The target is chorismate mutase from Nocardia.

Target sequence: MKALAVAAVSSIMLLSGQAGQAAAAPPTDSLDQLVGLLAARIGTADTVAEIKWAAAQQDSSQPVIDDPAREATIYDAMTQLGAQHGLPETWVRQVFAGQIDASKLVQRGLVTVWESGVAHAPTPTTDLAGIRPVIDRLNTSIIDEMSDRRAELTGPGCAARVTASVVAVGARQPDDLHQAALIQAAVPLCD

Starting binder sequence: MSDEILEEAVKIFKNKLDKLFDEFWEKNKDKSSKEKFKKMIEYLDEQLDDLIDTVYKFAEKNGLDEEDEAFLMLVLRFFILYFIARFFLKQ

Predicted starting complex, target first:
Amino acid sequence: MKALAVAAVSSIMLLSGQAGQAAAAPPTDSLDQLVGLLAARIGTADTVAEIKWAAAQQDSSQPVIDDPAREATIYDAMTQLGAQHGLPETWVRQVFAGQIDASKLVQRGLVTVWESGVAHAPTPTTDLAGIRPVIDRLNTSIIDEMSDRRAELTGPGCAARVTASVVAVGARQPDDLHQAALIQAAVPLCD
Amino acid sequence: MSDEILEEAVKIFKNKLDKLFDEFWEKNKDKSSKEKFKKMIEYLDEQLDDLIDTVYKFAEKNGLDEEDEAFLMLVLRFFILYFIARFFLKQ
Repeated sequence: MKALAVAAVSSIMLLSGQAGQAAAAPPTDSLDQLVGLLAARIGTADTVAEIKWAAAQQDSSQPVIDDPAREATIYDAMTQLGAQHGLPETWVRQVFAGQIDASKLVQRGLVTVWESGVAHAPTPTTDLAGIRPVIDRLNTSIIDEMSDRRAELTGPGCAARVTASVVAVGARQPDDLHQAALIQAAVPLCD
Repeated sequence: MSDEILEEAVKIFKNKLDKLFDEFWEKNKDKSSKEKFKKMIEYLDEQLDDLIDTVYKFAEKNGLDEEDEAFLMLVLRFFILYFIARFFLKQ
């Protein structure tokens, strides 16, 4: 991931030299809060990867990133909660497929870096039982924000608003891997 | 820049990168992960001038100033990252 991102992007002089300038307060109708929740959920992927890596190191196995049973539980819970807010099931599933893919992307990228020895995995600060309630709360907040921003997400201009929010929130992400995950999570936001 | 112009740019860049990804993947899907990775970097490097030119042509067509053009270069960078994300997700 790191070497690839450098090789692919280093030829582009992207003028992000404005990094560190405070962004203007977002408009009240912006998608910055929703995209910020996506970024927060992506941040939990670091902890999940650390937990899975530590477990795999103890028994000399490979970290298991895919968890279809957990994923199915998330889809079922979120489509039920979305239905309580009047959100279409297919749209909710589409959004959470992006969330799950973004989390897996971060986990795979971190495992790759740790396997290569380029960096060492931090010791996890909790276990899956500790992090999953945090993820579940973020999932609920994402549904609530989708409901609050439904007009912006289903109307014209959604792609422009998502893009502007991804740029604003993405500027605060720690690295290219987390930026890529944020984009992956945000692409399916428009209904 | 208006939301309408930005939305048009986003559609153009996404369609272009999706088409490039499908071409790349079809040519390379049967290669090893290491070989696919190397080929992905080579492919993106080969396409870079055309991708940058797409931004310049779009900015010229729509009369965008230097600030808006720079913003679209940043948007293009995000679609390149999206391409790379799709590679790792399909592995």

Nothing here has been assayed: the structures and every effect on binding are a model's predictions.

Would leaving Phe78Leu, in the binder's third helix, off the panel mean missing a better binder? Yes, it is predicted to bind better, and it becomes the baseline. Leucine packs against the target's Val166, Val167 and Ile183, just as phenylalanine did. The pose shifts, and binder Asp3 loses its contact with target Ala160 and binder Phe88 its hydrogen bond to target Arg108. Perhaps the smaller side chain fits this hydrophobic patch more comfortably.

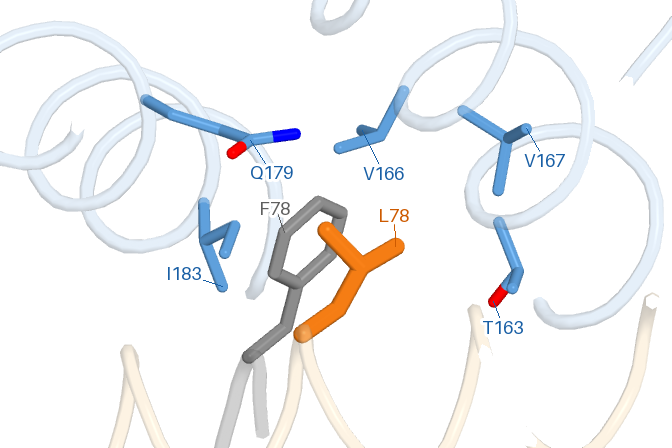
Phe78Leu near target Val166, Val167 and Ile183, with the old side chain gray, the new one orange and target residues blue. Throughout, dashed lines are the polar contacts of just the one model drawn; only those that persist from model to model count as bonds in the text.

Is it true that Glu60Lys, in the second helix, would leave binding unaffected? No, predicted binding drops, and the baseline stays. Neither side chain makes steady contact with the target, so the contacts do not explain the cost of reversing this charge.

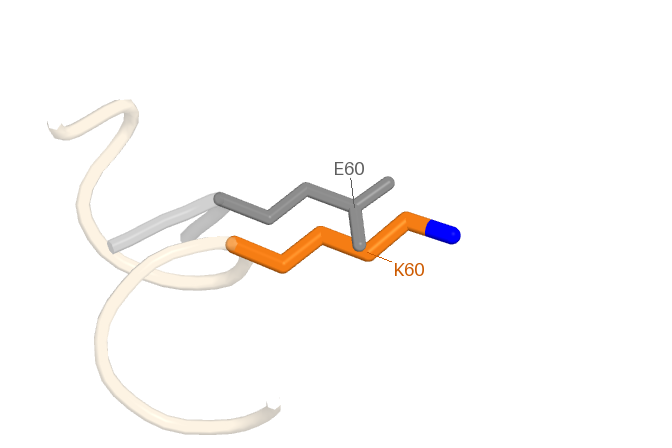
Glu60Lys, with no target residue close enough to draw.

Which binds more tightly, the baseline or a candidate with Glu7Asp in the first helix? The baseline, by a wide predicted margin. Its glutamate hydrogen-bonds to the backbone of target Gly157 and packs against Gly157 and Ala159, where a loop runs into a helix. Aspartate, one carbon shorter, only grazes that stretch, apparently falling short in this pose.

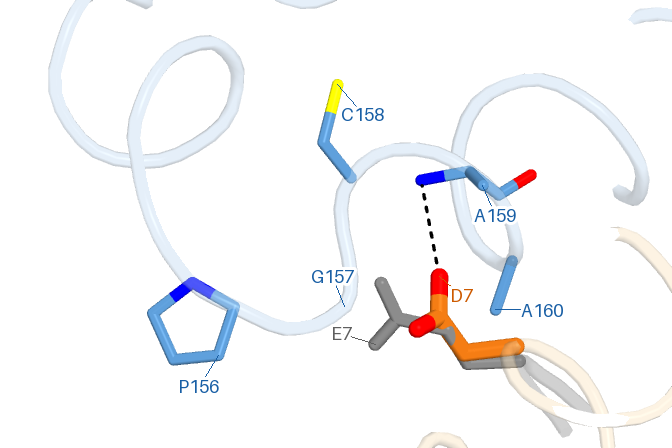
Glu7Asp beside target Pro156 through Ala160.

Is Leu17Ile, also in the first helix, going to bind worse? No, the prediction is about equal, and we keep the baseline. The pose shifts, but neither of these similar hydrophobic residues holds a steady contact with the target.

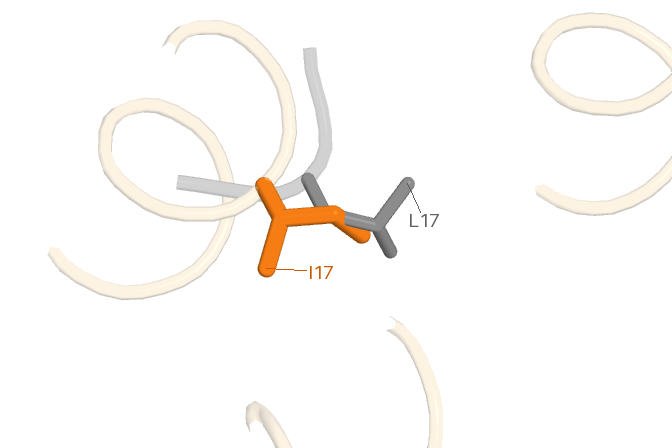
Leu17Ile, with no target residue within drawing range.

Would Glu7Asp together with Phe71Tyr, in the third helix, hurt binding? Yes, the pair is predicted to hurt and is set aside. In a shifted pose, Asp7 packs on target Ala160 and hydrogen-bonds to its backbone, in place of the glutamate's hold on Gly157 and Ala159. Tyr71 rests on target Val167, as phenylalanine did. The loss is milder than with Glu7Asp alone, which suggests that the tyrosine helps the binder accommodate aspartate.

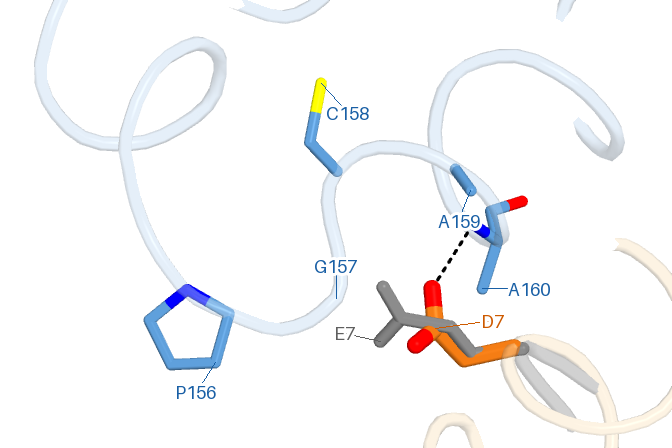
Glu7Asp in the paired candidate, beside target Pro156 through Ala160.

Suppose we skip a candidate combining Ala70His, Phe71Leu, Val75Lys and Arg77His in the third helix. Would we miss a better binder? No, predicted binding falls sharply, and the model cannot place the binder reliably. In the baseline, Ala70 has no steady partner, Phe71 packs on target Val167 and Val75 on Thr163. Arg77 touches target Ile12, forms a salt bridge with Asp176 and hydrogen-bonds to Gln179. Removing that arginine or crowding a charge against Thr163 could each be costly, but this candidate cannot separate the causes.

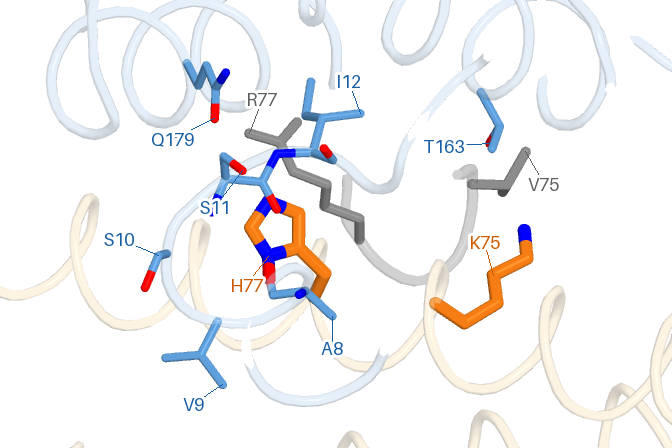
Arg77His and Val75Lys, with target residues including Ile12, Thr163 and Gln179.

Would binding be unaffected by Ile80Val, further along that helix? Yes, essentially, says the prediction, and the baseline stands. Valine keeps isoleucine's packing on target Ile12, so the extra carbon seems dispensable. Binder Phe37, Ile41 and Arg77 pick up contacts with target Ala5, Ala8 and Met13 respectively, to no clear benefit.

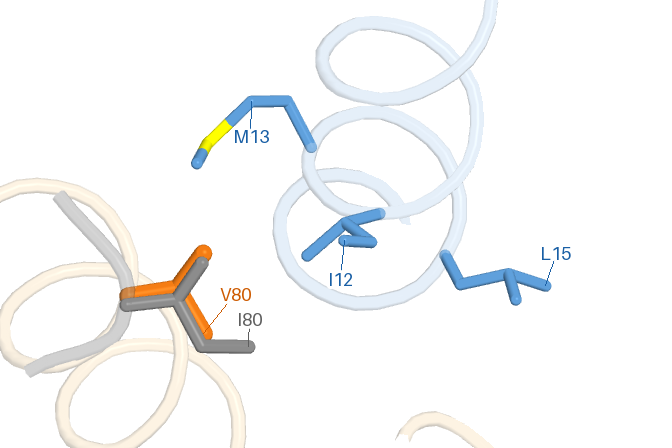
Ile80Val near target Ile12, Met13 and Leu15.

Compare Tyr82Ile, in the same helix, with the baseline: which holds the target more tightly? The baseline is predicted to, by far. Tyrosine lies across target Ile183, Gln184 and Val187, whereas the isoleucine candidate has no dependable pose. A short, branched side chain probably cannot cover the surface that the ring does.

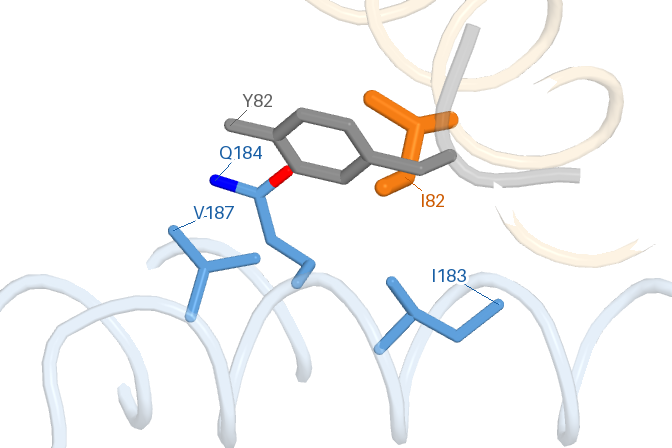
Tyr82Ile near target Ile183, Gln184 and Val187.

Will Val10Lys, in the first helix, bind worse? Yes, much worse in the model, so it is not kept. Valine packs against target Thr163; with lysine, no convincing complex emerges. A long, charged side chain is likely hard to fit where a compact, nonpolar one sat.

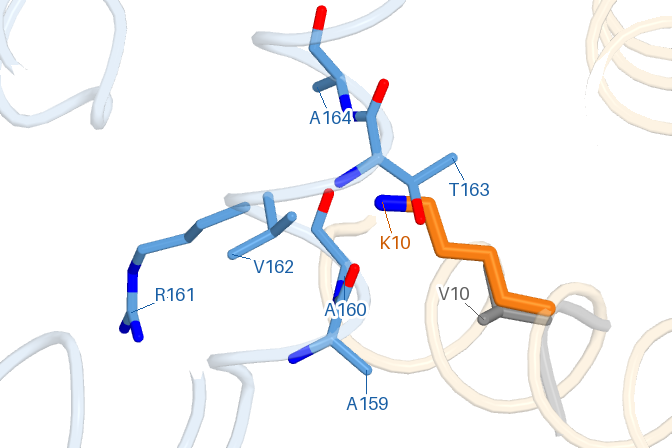
Val10Lys laid onto the baseline's pose, beside target Ala159 through Ala164.

Would Ala70Gly, in the third helix, weaken the binder's hold? No, little effect is predicted, and the baseline is unchanged. Alanine has no steady target contact, and glycine merely brushes target Ala19. Glycine tends to loosen helices, but no penalty shows here.

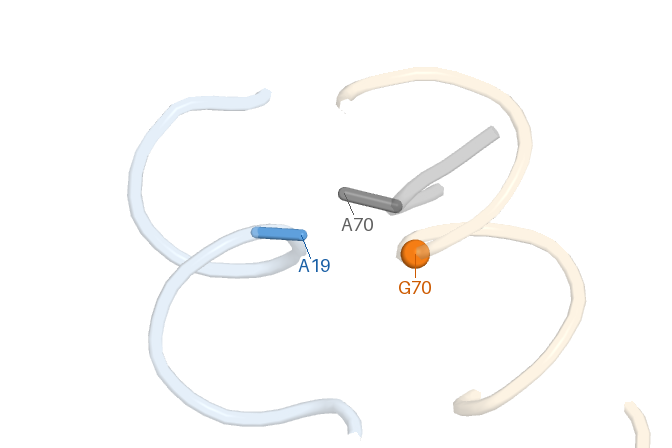
Ala70Gly near target Ala19.

If we drop Arg77Val from the panel, do we lose a better binder? No, its predicted binding declines steeply. Valine barely reaches target Met13, giving up the arginine's packing on Ile12, salt bridge with Asp176 and hydrogen bond to Gln179. As the pose shifts, binder Leu74 gains target Ser16 and binder Leu78 loses Val166. This site seems to need arginine's reach and positive charge.

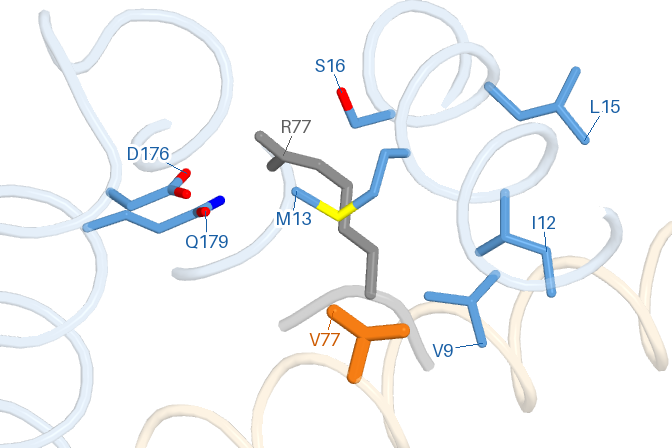
Arg77Val, with target residues including Ile12, Met13, Asp176 and Gln179.

Is it true that Asp3Glu in the first helix, with Glu67Ala in the third, would make no difference? No, predicted binding rises, and this is the new baseline. Asp3 only skimmed target Ala160 and Arg161, while the longer Glu3 packs on Gly157 and Arg161 and forms a salt bridge with the latter. Ala67 grazes target Ala23, where glutamate had no steady contact.

The pose also moves: binder Glu7 trades its hydrogen bond to the target's Gly157 backbone for bonds to the Ala159 and Ala160 backbone, and binder Leu48 meets target Ile12. The salt bridge is an appealing explanation, but neither replacement is tested alone.

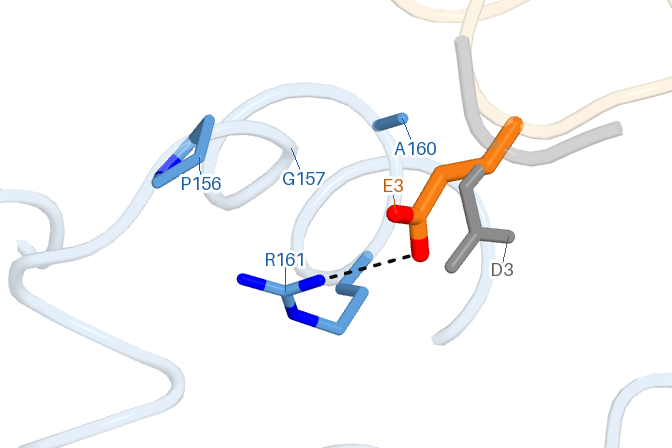
Asp3Glu near target Gly157, Ala160 and Arg161.

Which binds more tightly, this baseline or a candidate with Glu3Tyr, Arg86Glu, Phe88Leu and Leu89Val? The baseline, with a large predicted lead. Tyr3 packs on target Pro27, Ala160 and Arg161 but cannot keep the salt bridge. At the end of the third helix, Glu86 hydrogen-bonds to target Gln184, which arginine hardly touched, and Leu88 packs on Lys2 and Leu105 but loses the backbone hydrogen bond to Arg108. Val89 keeps only Gln184, releasing target Asp101 and Leu105, and binder Tyr82 slips off Gln184. The losses presumably outweigh the gains, though no single replacement can be blamed.

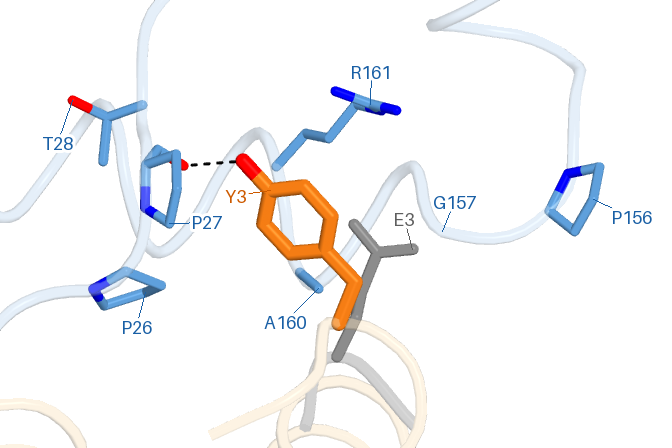
Glu3Tyr, with target residues including Pro27, Ala160 and Arg161.

Is Val75Phe, in the third helix, going to bind worse? Yes, the predicted loss is large, and we discard it. Valine sits against target Thr163, and with phenylalanine the model finds no trustworthy pose. Together with the earlier candidate carrying lysine here, this suggests limited room.

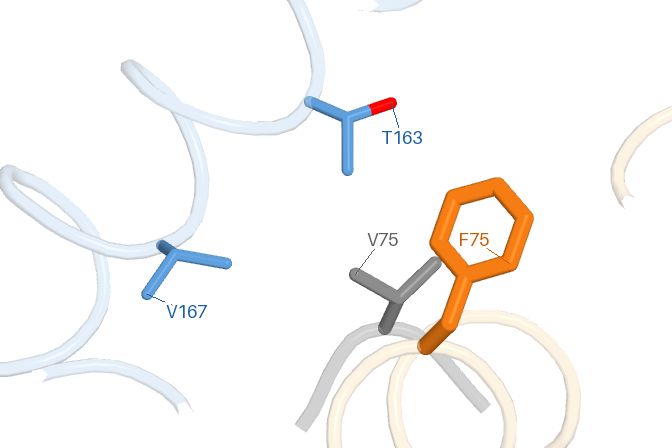
Val75Phe near target Thr163 and Val167.

Would Glu42Thr, in the second helix, hurt binding? No, it likely has no real effect in the model, and the baseline remains. Neither residue engages the target steadily, so losing this charge seems to matter little.

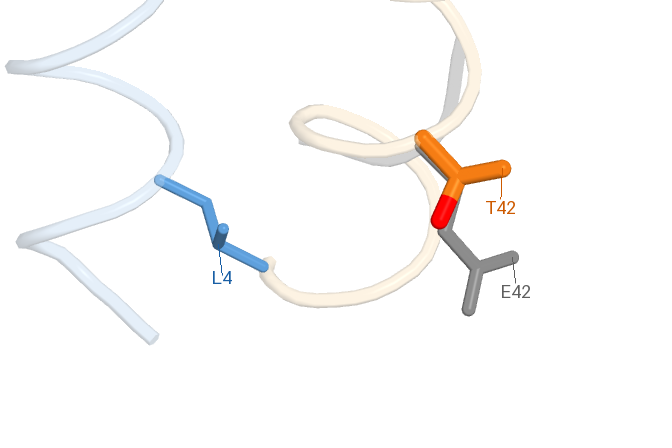
Glu42Thr near target Leu4.

Would passing over Glu3Ser, Tyr82Thr, Ala85Asp and Arg86Ala, made together, cost us a better binder? No, predicted binding declines severely, with no reliable pose. The candidate removes both the glutamate that pairs with target Arg161 and the ring that covers Ile183, Gln184 and Val187. It also puts a charge where Ala85 lightly touched target Leu105, Ala180 and Gln184, and trims Arg86, which barely met Gln184. Several of these could contribute, and their shares are unknown.

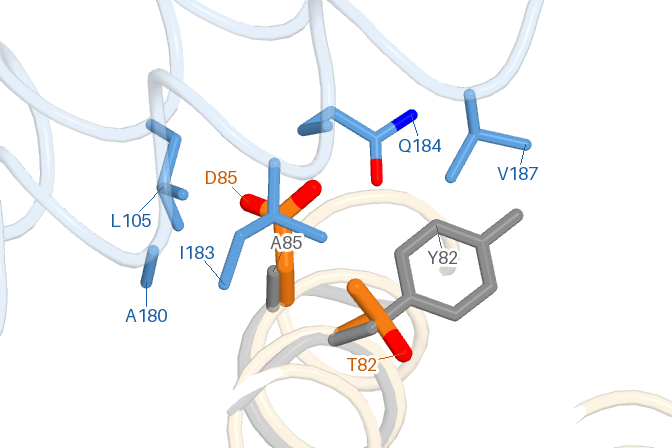
Ala85Asp and Tyr82Thr laid onto the baseline's pose, near target Leu105, Ala180, Ile183, Gln184 and Val187.

Would Leu74Glu, in the third helix, leave binding as it is? No, binding is predicted to rise, and we carry it forward. Leucine packed on target Ser16 and Gly20; glutamate lies against Ala19 and Val167. Binder Leu78 exchanges target Val166 for Val167, while binder Leu48 and Leu81 lose Ile12 and Gln179 respectively. Glutamate's carbon chain can pack on nonpolar groups, but no salt bridge or hydrogen bond appears, and the contacts do not readily explain the gain.

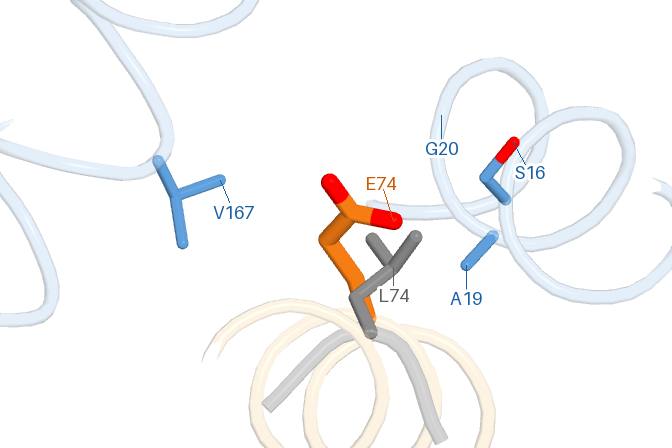
Leu74Glu among target Ser16, Ala19, Gly20 and Val167.

Set Glu7Asp, Phe71Tyr, Arg86Gln and Phe88Val together against the baseline: which binds more tightly? The candidate is predicted to, and it becomes the baseline. Asp7 keeps the hydrogen bonds to the backbone of target Ala159 and Ala160, though it no longer packs on Ala159. Tyr71 keeps target Val167 but leaves Ala23, and Gln86, like arginine, scarcely touches Gln184. Val88 retains the backbone hydrogen bond to target Arg108 and adds packing on Leu105 and Arg108. Binder Lys14, Leu78 and Leu81 gain target Val187, Val166 and Gln179 respectively.

No one replacement can take the credit. Notice, though, that Glu7Asp and Phe71Tyr lowered predicted binding as a pair earlier, so their worth seems to depend on the surrounding sequence and pose.

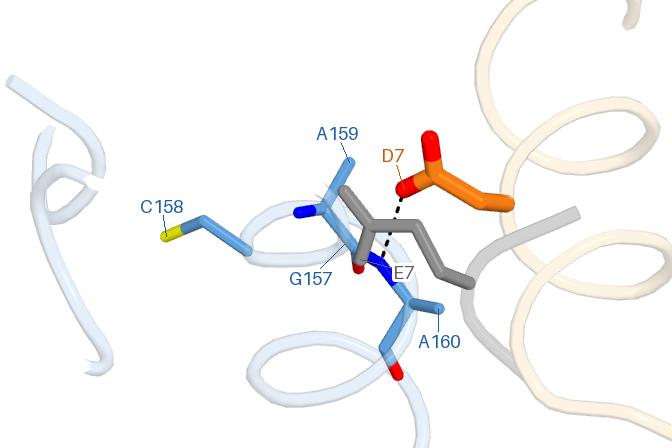
Glu7Asp in the combined candidate, beside target Gly157 through Ala160.

That last candidate is the best overall, predicted to bind far better than the start, with a confidently modelled interface. It carries Asp3Glu, Glu7Asp, Glu67Ala, Phe71Tyr, Leu74Glu, Phe78Leu, Arg86Gln and Phe88Val.

Final binder sequence: MSEEILDEAVKIFKNKLDKLFDEFWEKNKDKSSKEKFKKMIEYLDEQLDDLIDTVYKFAEKNGLDEADEAYLMEVLRLFILYFIAQFVLKQ

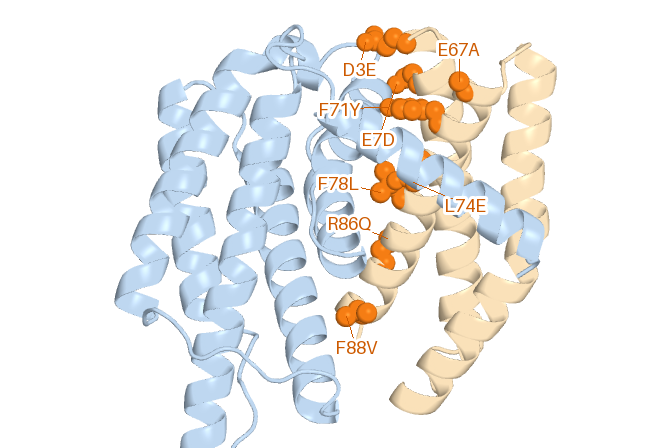
The final complex, with the target pale blue, the binder pale orange and side chains that differ from the start as orange spheres.

So what does this target want from a binder? On the first helix, the predictions favor glutamate at position 3 to pair with target Arg161, and an acidic residue at 7 that reaches the backbone around target Ala159 and Ala160; aspartate serves there only in a suitable context. They favor compact valines at binder positions 10 and 75, both against target Thr163.

On the third helix, they favor leucine at 78 against target Val166 and Val167, arginine at 77 for Asp176 and Gln179, and tyrosine at 82 across Ile183, Gln184 and Val187. Glutamate is preferred to leucine at binder position 74, for unclear reasons. With less direct evidence, they support an aromatic ring at 71 on target Val167, and nonpolar residues at 85, 88 and 89 around target Leu105.

The conservative or peripheral replacements at binder positions 17, 42, 70 and 80 matter little, although reversing the charge at 60 is disfavored. Above all, the predictions warn against bulk or charge next to target Thr163, and against shortening the binder's Arg77 or Tyr82.